# Shaping a nanobody against a YD repeat-containing protein

The surface this nanobody covers is a patchwork of strands and loops on a YD repeat-containing protein from Nocardiopsis. It offers a cluster of hydrophobic side chains, exposed backbone available for hydrogen bonding, and charges of both signs.

Target sequence: MWKSREIATLKSGGGGLAFYLGKPYSGEAHARTEDGGLKVWTFMEGSEDGPFTVWNASGKLILLGVRRHPYGKVGPWHEWDEEGRLLSETIYDALGNRIIHRELDENLNFVKQERFEPTTLQTDPETGRQSPAPWL

Starting nanobody: EVQLVESGGGLVQAGGSLRLSCAASGFTVSDYNMGWYRQAPGKQRVVVASIFLGGPIAYANSVKGRFTISRDNAKNTVYLQMNSLKPEDTAVYYCARIDPKWGEDKYSWGQGTQVTVSS

Structure prediction before any mutation:
């Protein structure tokens, strides 16, 4: 059964693991922001893994992305203003490092575009093969 | 209190080697993703090497084959062995703890150590 709990009811453990009633937590967690919005986390076996969203007080989505344990942010991350206009797009590789960052003005023209070198997993010295990508 | 203290930077000729150390206190390095980052003048801080929970290691393509990240859990220390150094490796190098704290991109940074590679 999928559950959503207030983030304050989770206990933090070593390495940032989340516990509920002494066990690693799986499910959603939420909290109200100071301005009346909502943050929603996703946990799998104590680790933040899955969607992360932030909603403003009017119920509009202002931040959306995905996290993958243990790497962190992966794939596209988007931020919007109160009117639903895209403010930024950041694309992360499967290892949690930025590869593209874009910022937009109110007319949706790019005002900042950056590209970064991606990372790759270490090649296995005995076989010469790289470790599989940690996503999916 | 979380602290990261980098050491081992300096001036070295192209083709030379340096070993950077990052002594950690206030946490156990094997419980976190750890990384080395660098920042050249006028540029953003970028990843050089990472060691992830569970053991996977990744490198930026520009340093792969020349740099090696490692850790010594008994000393609670992360290392960056830098071989075949080039002038373009000149930067301030930072050790980071990459904290997957809930909904936040939290990095704990050291003060940095300067690496200067002369031709």
């Amino acid at each position: 059964m999928w559950k959503s709990r207030e983030i304050a009811t989770l206990k933090s453990g070593g390495g940032g693991l989340a516990f509920y009633l002494g066990k690693p937590y799986s499910g959603e967690a939420h909290a109200r922001t100071e301005d009346g919005g909502l943050k929603v986390w996703t946990f799998m076996e104590g680790s933040e893994d899955g969607p992360f969203t932030v909603w403003n007080a009017s119920g509009k989505l202002i931040l959306l992305g995905v996290r993958r344990h243990p790497y962190g942010k992966v794939g596209p991350w988007h931020e919007w203003d109160e009117e639903g206009r895209l403010l930024s797009e950041t694309i992360y590789d499967a290892l949690g490092n930025r590869i593209i960052h874009r910022e937009l003005d109110e007319n949706l023209n790019f005002v900042k575009q950056e590209r970064f070198e991606p990372t790759t997993l270490q090649t296995d010295p005995e076989t010469g093969r790289q470790s599989p990508a940690p996503w999916l | 209190e979380v602290q990261l203290v980098e050491s081992g930077g300096g001036l070295v000729q192209a083709g030379g080697s340096l070993r950077l150390s990052c002594a950690a206190s206030g946490f156990t390095v094997s419980d976190y993703n750890m990384g080395w980052y660098r920042q050249a003048p006028g540029k953003q801080r970028v990843v050089v090497a990472s060691i992830f929970l569970g053991g996977p290691i990744a490198y930026a393509n520009s340093v792969k084959g020349r740099f090696t990240i490692s850790r010594d859990n008994a000393k609670n220390t992360v290392y960056l062995q830098m071989n075949s150094l080039k002038p373009e490796d000149t930067a301030v190098y930072y050790c980071a703890r990459i904290d997957p704290k809930w909904g936040e991109d939290k990095y704990s940074w050291g003060q940095g150590t300067q690496v200067t590679v002369s031709s």

Residues are numbered sequentially along each chain, not by an antibody scheme. All structures and binding outcomes here are computed predictions, and none comes from an experiment.

In the starting design, W102 of the binder's CDR3 loop nestles among target I7, L10, S12, A18, W41 and F43, while binder D105 forms a salt bridge with target R67. In CDR2, the backbones of I57 and Y59 pair with those of target Q122 and T120. Each mutant is made from the best design so far, called the parent, and compared with it. All changes are in the binder.

## 1. What does P to D at position 56 do?

Predicted binding is greatly reduced. In the parent, this CDR2 proline only grazes target Y71 and L121, and the mutant cannot be placed reliably on the target. Aspartate frees the backbone and adds a negative charge, but such light contacts do not explain so large a loss.

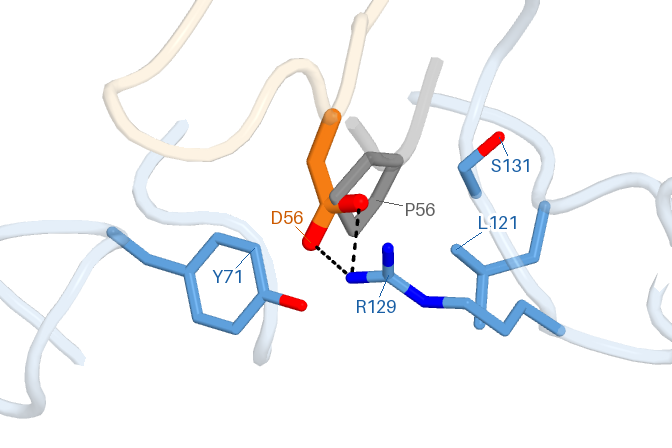
P to D at position 56, with the old side chain in gray, the new one in orange, and target Y71, L121, R129 and S131 in blue. In every panel, a dashed line is a polar contact in that particular model; the description keeps to bonds found in a majority of the models.

## 2. How does E to K at position 104 fare?

This change sharply reduces predicted binding. E104 in CDR3 lies just within reach of target R67, and with lysine there no dependable complex emerges. Reversing the charge beside an arginine may create repulsion, although that is an inference from the parent's structure.

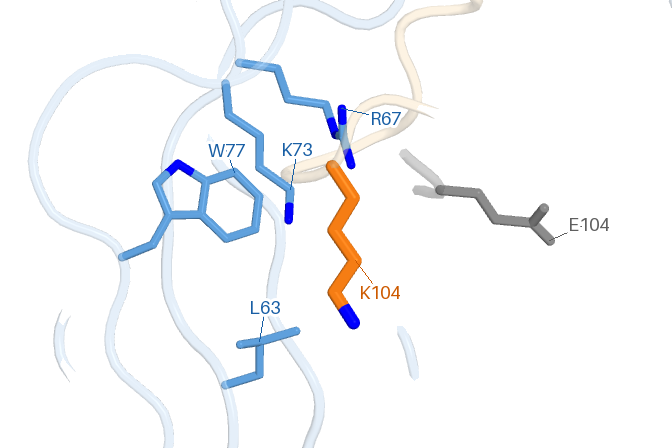
E to K at position 104, overlaid on the parent's pose, with target L63, R67, K73 and W77.

## 3. What follows from A to Q at position 58?

Predicted binding is much reduced. The small A58 of CDR2 brushes target L95 and the loop from T119 to Q122, whereas the mutant's position on the target is uncertain. A58 lies between the binder residues that pair with that loop's backbone, so a longer side chain may crowd the pairing.

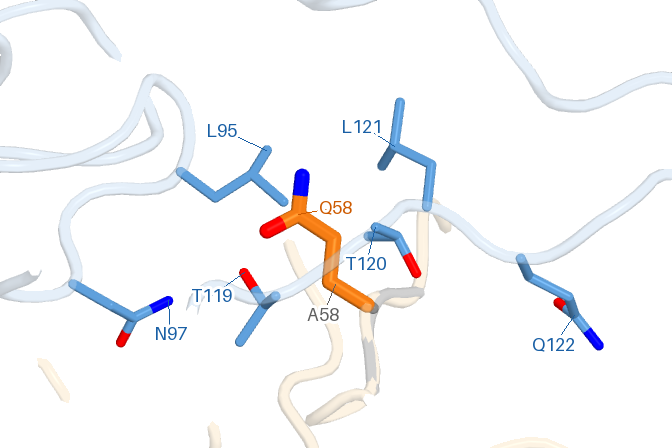
A to Q at position 58, overlaid on the parent's pose, with target L95, N97 and T119 to Q122.

## 4. What about A to D at position 58?

The result is a large reduction in predicted binding. Alanine's light contacts with target L95 and the neighboring loop give way to an unreliable fit. Aspartate is shorter than glutamine, but both are larger and more polar than alanine, which suggests a site with little room or little access to water.

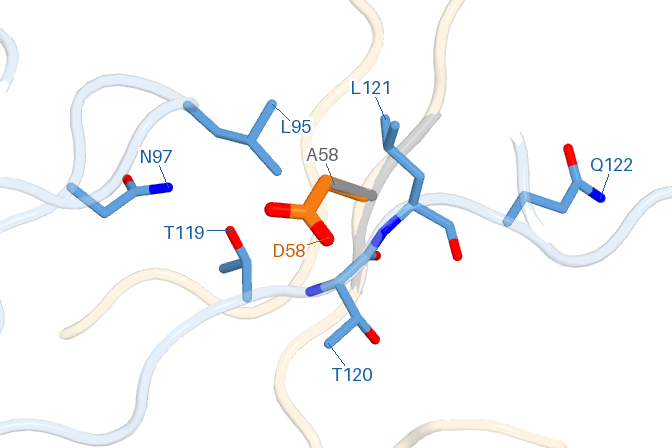
A to D at position 58, overlaid on the parent's pose, with target L95, N97 and T119 to Q122.

## 5. What happens with K to I at position 106?

Predicted binding is improved, and this mutant becomes the parent. Neither side chain at this CDR3 position keeps a lasting contact with the target. Elsewhere, binder P100 now rests against target G15 and binder W102 against target G16, while binder D105 loses its packing with target K73. The benefit is probably indirect: an uncharged, branched residue may alter how the loop sits.

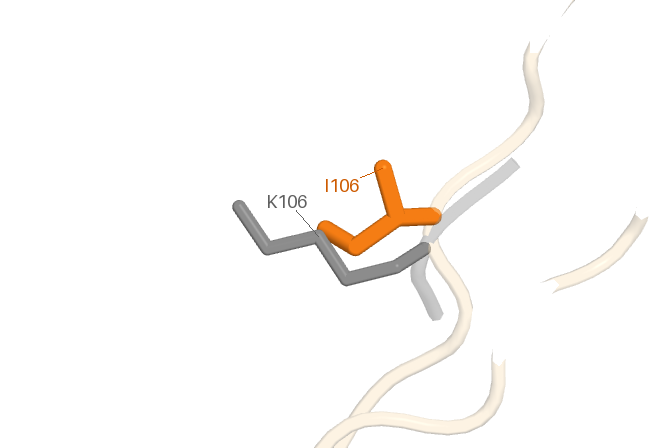
K to I at position 106, with no target residue near enough to be drawn.

## 6. How do A to V at position 58 and P to S at position 100 act together?

Together they reduce predicted binding severely. In the parent, A58 leans on target L121 and P100 on target G15, but the mutant has no trustworthy bound arrangement. Valine may crowd the CDR2 site, and serine may loosen CDR3. Their separate effects are unknown.

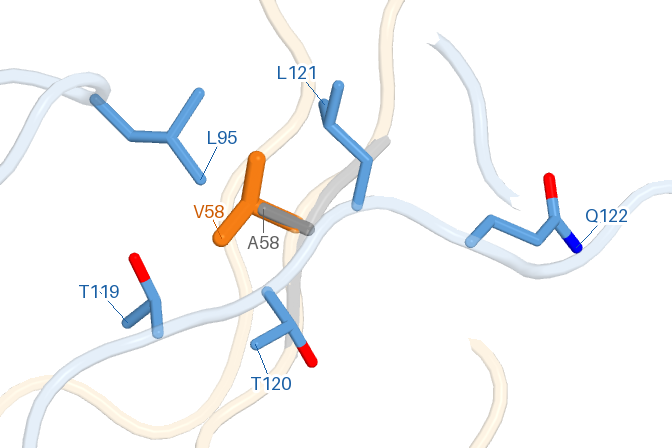
A to V at position 58, overlaid on the parent's pose, with target L95 and T119 to Q122.

## 7. What does P to D at position 56 do in the parent carrying I106?

Predicted binding is again greatly reduced. The proline still only skims target Y71 and L121, and the aspartate mutant finds no convincing placement. I106 does not make this change tolerable, and the contacts leave the cause unclear.

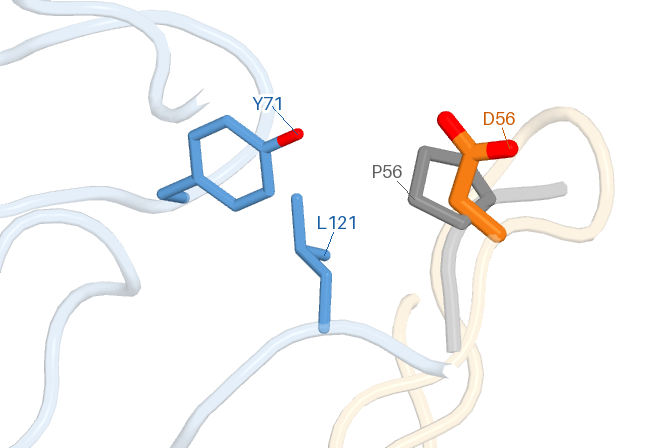
P to D at position 56, overlaid on the parent's pose, with target Y71 and L121.

## 8. What comes of N to Y at position 33 with K to N at position 101?

The pair brings a steep reduction in predicted binding. In the parent, N33 of CDR1 hydrogen-bonds to the backbone of target P70, and K101 of CDR3 has marginal contact with target E48 and R67. The mutant's complex is too uncertain to read. A bulky tyrosine might disrupt the hydrogen bond, and losing lysine might weaken attraction to target E48, but neither change is tested alone.

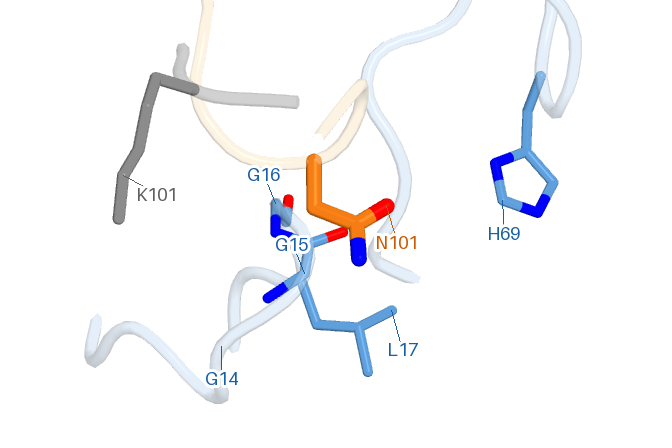
K to N at position 101, overlaid on the parent's pose, with target G14 to L17 and H69.

## 9. What is the effect of P to L at position 100?

It improves predicted binding, so L100 joins I106 in the parent. Proline rests against target G15, whereas leucine lies against target P70 and makes a backbone-to-backbone hydrogen bond with target G16. Proline has no backbone NH and restricts the shape of a loop. Replacing it plausibly lets CDR3 pair with the target's glycine-rich stretch while keeping a nonpolar side chain for packing.

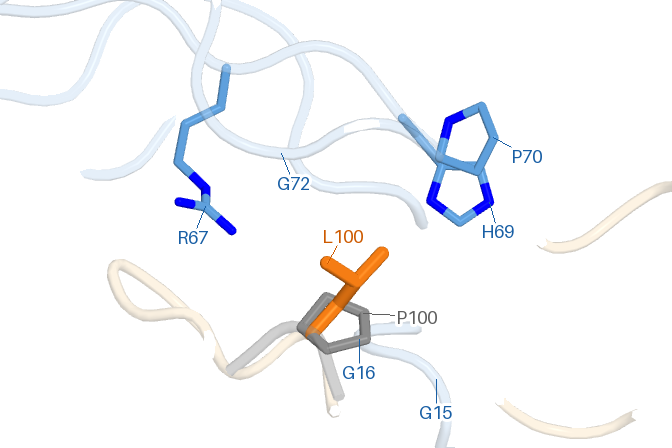
P to L at position 100, with target G15, G16, R67, H69, P70 and G72.

## 10. How does L to K at position 100 compare?

With lysine, predicted binding is reduced. The backbone bond to target G16 and the packing against target P70 both disappear. K100 hydrogen-bonds to the backbone of target Y71, but it also brings a positive charge close to target R67. The new bond apparently does not repay the lost contacts and the likely repulsion.

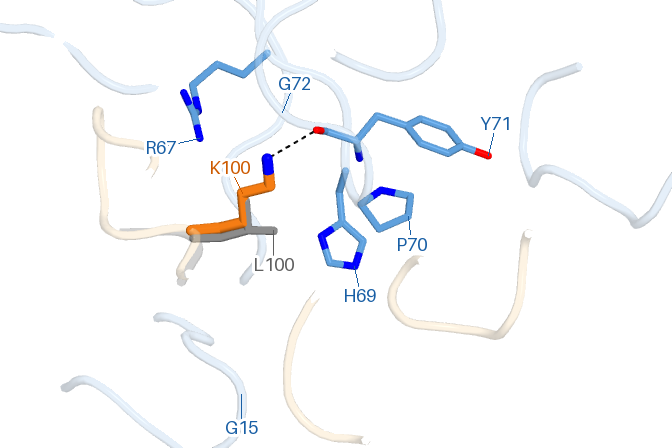
L to K at position 100, with target G15, R67 and H69 to G72.

## 11. What if L to K at position 100 comes with I to E at position 106?

This mutant also shows reduced predicted binding. K100 again gives up leucine's contacts and sits near target R67, this time bonding to the backbone of target P70. E106, like isoleucine, has no persistent partner on the target. A negative charge at that spot evidently does not rescue the lysine.

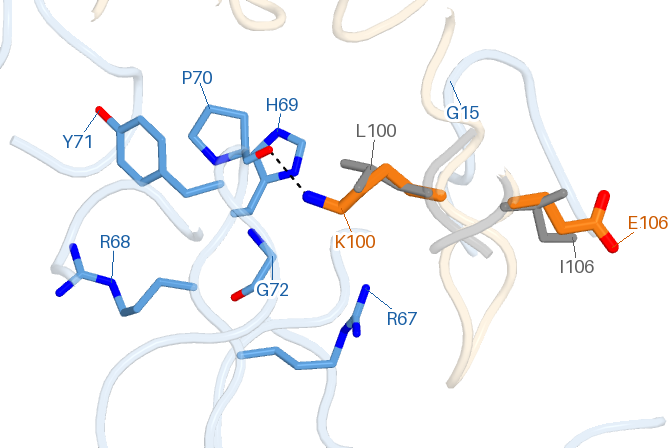
L to K at position 100 and I to E at position 106, with target G15 and R67 to G72.

## 12. What results from I to F at position 57 with G to L at position 103?

Predicted binding is reduced by a wide margin. F57 keeps the backbone bond with target Q122 but loses isoleucine's packing against it. In CDR3, L103 meets target I7 and W41 instead of making glycine's backbone bond to target E48.

Binder L100 gains contact with target G72, but binder W102 loses both its packing against target W41 and its hydrogen bond to the backbone of target G16. L103 may be competing with the tryptophan for space, though either change could account for the loss.

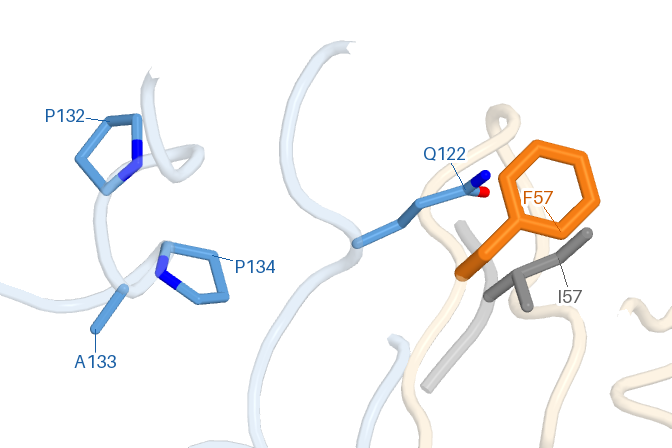
I to F at position 57, with target Q122, P132, A133 and P134.

## 13. What does P to D at position 56 do in the parent carrying L100 and I106?

Predicted binding is essentially unchanged, and the parent is kept. Where proline only grazes target Y71, L121 and S131, aspartate hydrogen-bonds to Y71 and settles against L121. Binder F52 meanwhile loses contact with target P70, so gains and losses may cancel. This parent differs from that of mutant 7 only at position 100, which suggests that a better-anchored CDR3 lets the complex tolerate the change.

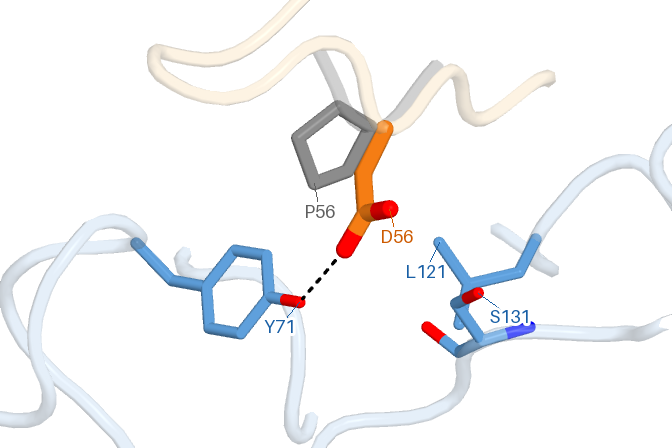
P to D at position 56, with target Y71, L121 and S131.

## 14. Where does I to N at position 57 lead?

It leads to greatly reduced predicted binding. Isoleucine both lies against target Q122 and pairs with its backbone. Asparagine does neither, making only faint contact with target T120, L121 and Q122, although binder P56 now presses against L121. A branched, nonpolar side chain probably helps hold this part of CDR2 in register.

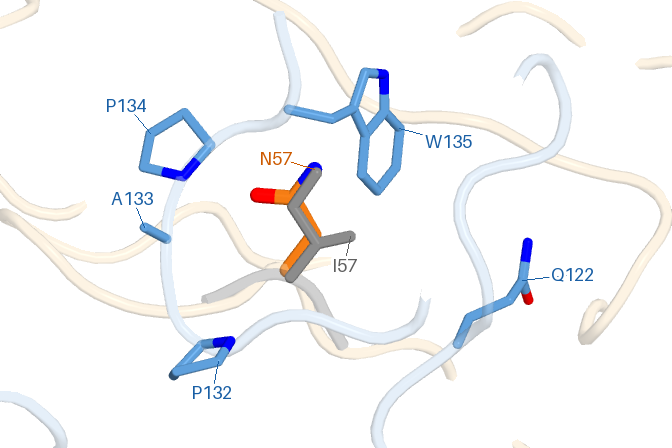
I to N at position 57, with target Q122 and P132 to W135.

## 15. What happens with P to D at position 56 and I to K at position 98?

Predicted binding is improved, and both changes are kept. D56 again replaces proline's glancing contacts with a hydrogen bond to target Y71 and packing against target L121. In CDR3, I98 has no stable target contact, whereas K98 hydrogen-bonds to the backbones of target Y71 and G96.

Binder L53 gains contact with target P70 as binder F52 loses it. New hydrogen bonds also link the backbone of binder E104 to target R67, and binder D105 to the backbone of target K73. Since D56 alone makes little difference in this parent, the gain points to K98, whose long, amine-tipped side chain suits backbone carbonyls. Whether it needs D56 is untested.

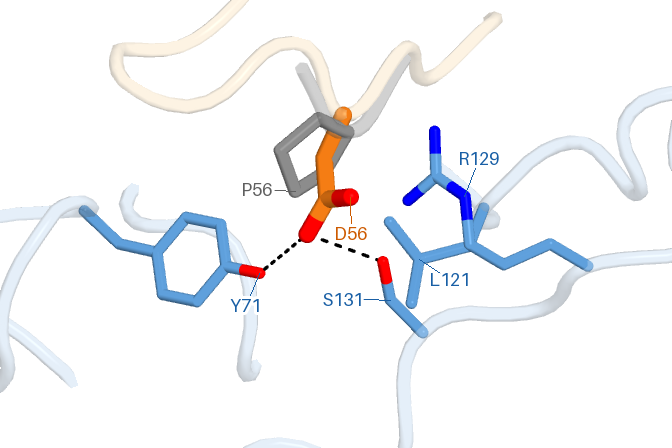
P to D at position 56, with target Y71, L121, R129 and S131.

## The final design

Mutant 15 is the best design overall, with predicted binding greatly improved over the start. It carries P to D at position 56, I to K at position 98, P to L at position 100 and K to I at position 106.

Final sequence: EVQLVESGGGLVQAGGSLRLSCAASGFTVSDYNMGWYRQAPGKQRVVVASIFLGGDIAYANSVKGRFTISRDNAKNTVYLQMNSLKPEDTAVYYCARKDLKWGEDIYSWGQGTQVTVSS

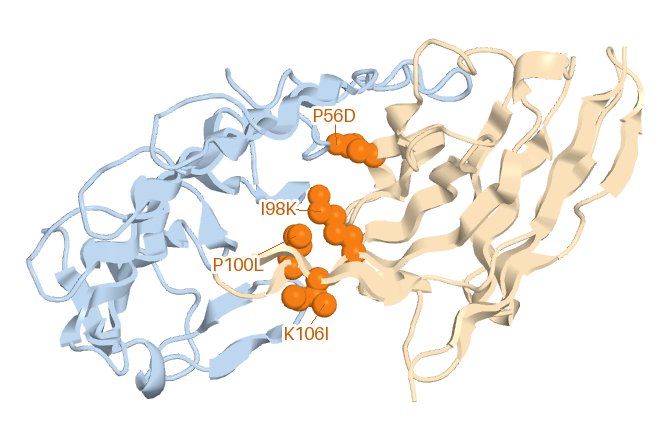
The whole final complex, with the target in pale blue, the binder in pale orange and the side chains that differ from the start as orange spheres.

## What this target wants from a binder

In CDR3, the predictions favor a lysine at position 98 that reaches target backbone, a leucine at 100 beside target G16 and P70, and an isoleucine at 106 away from direct contact. The modelled interface also rests on a large aromatic at 102 in the target's hydrophobic cluster and an acid at 105 facing target R67, though neither is varied.

In CDR2, they favor backbone pairing with target T120 and Q122, supported by a branched, nonpolar I57 and a small A58. Aspartate at 56 is tolerated only in designs that carry L100. Binder F52 adds aromatic packing against target Y71 and L95, and framework residues Q44, N61, S62 and K64 supply hydrogen bonds, all without being put to the test.

The predictions disfavor lysine at 100 or 104 near target R67, larger polar residues at 58, and asparagine at 57. Keeping binder N33, K101 and G103 is also prudent, although the evidence there comes only from paired changes.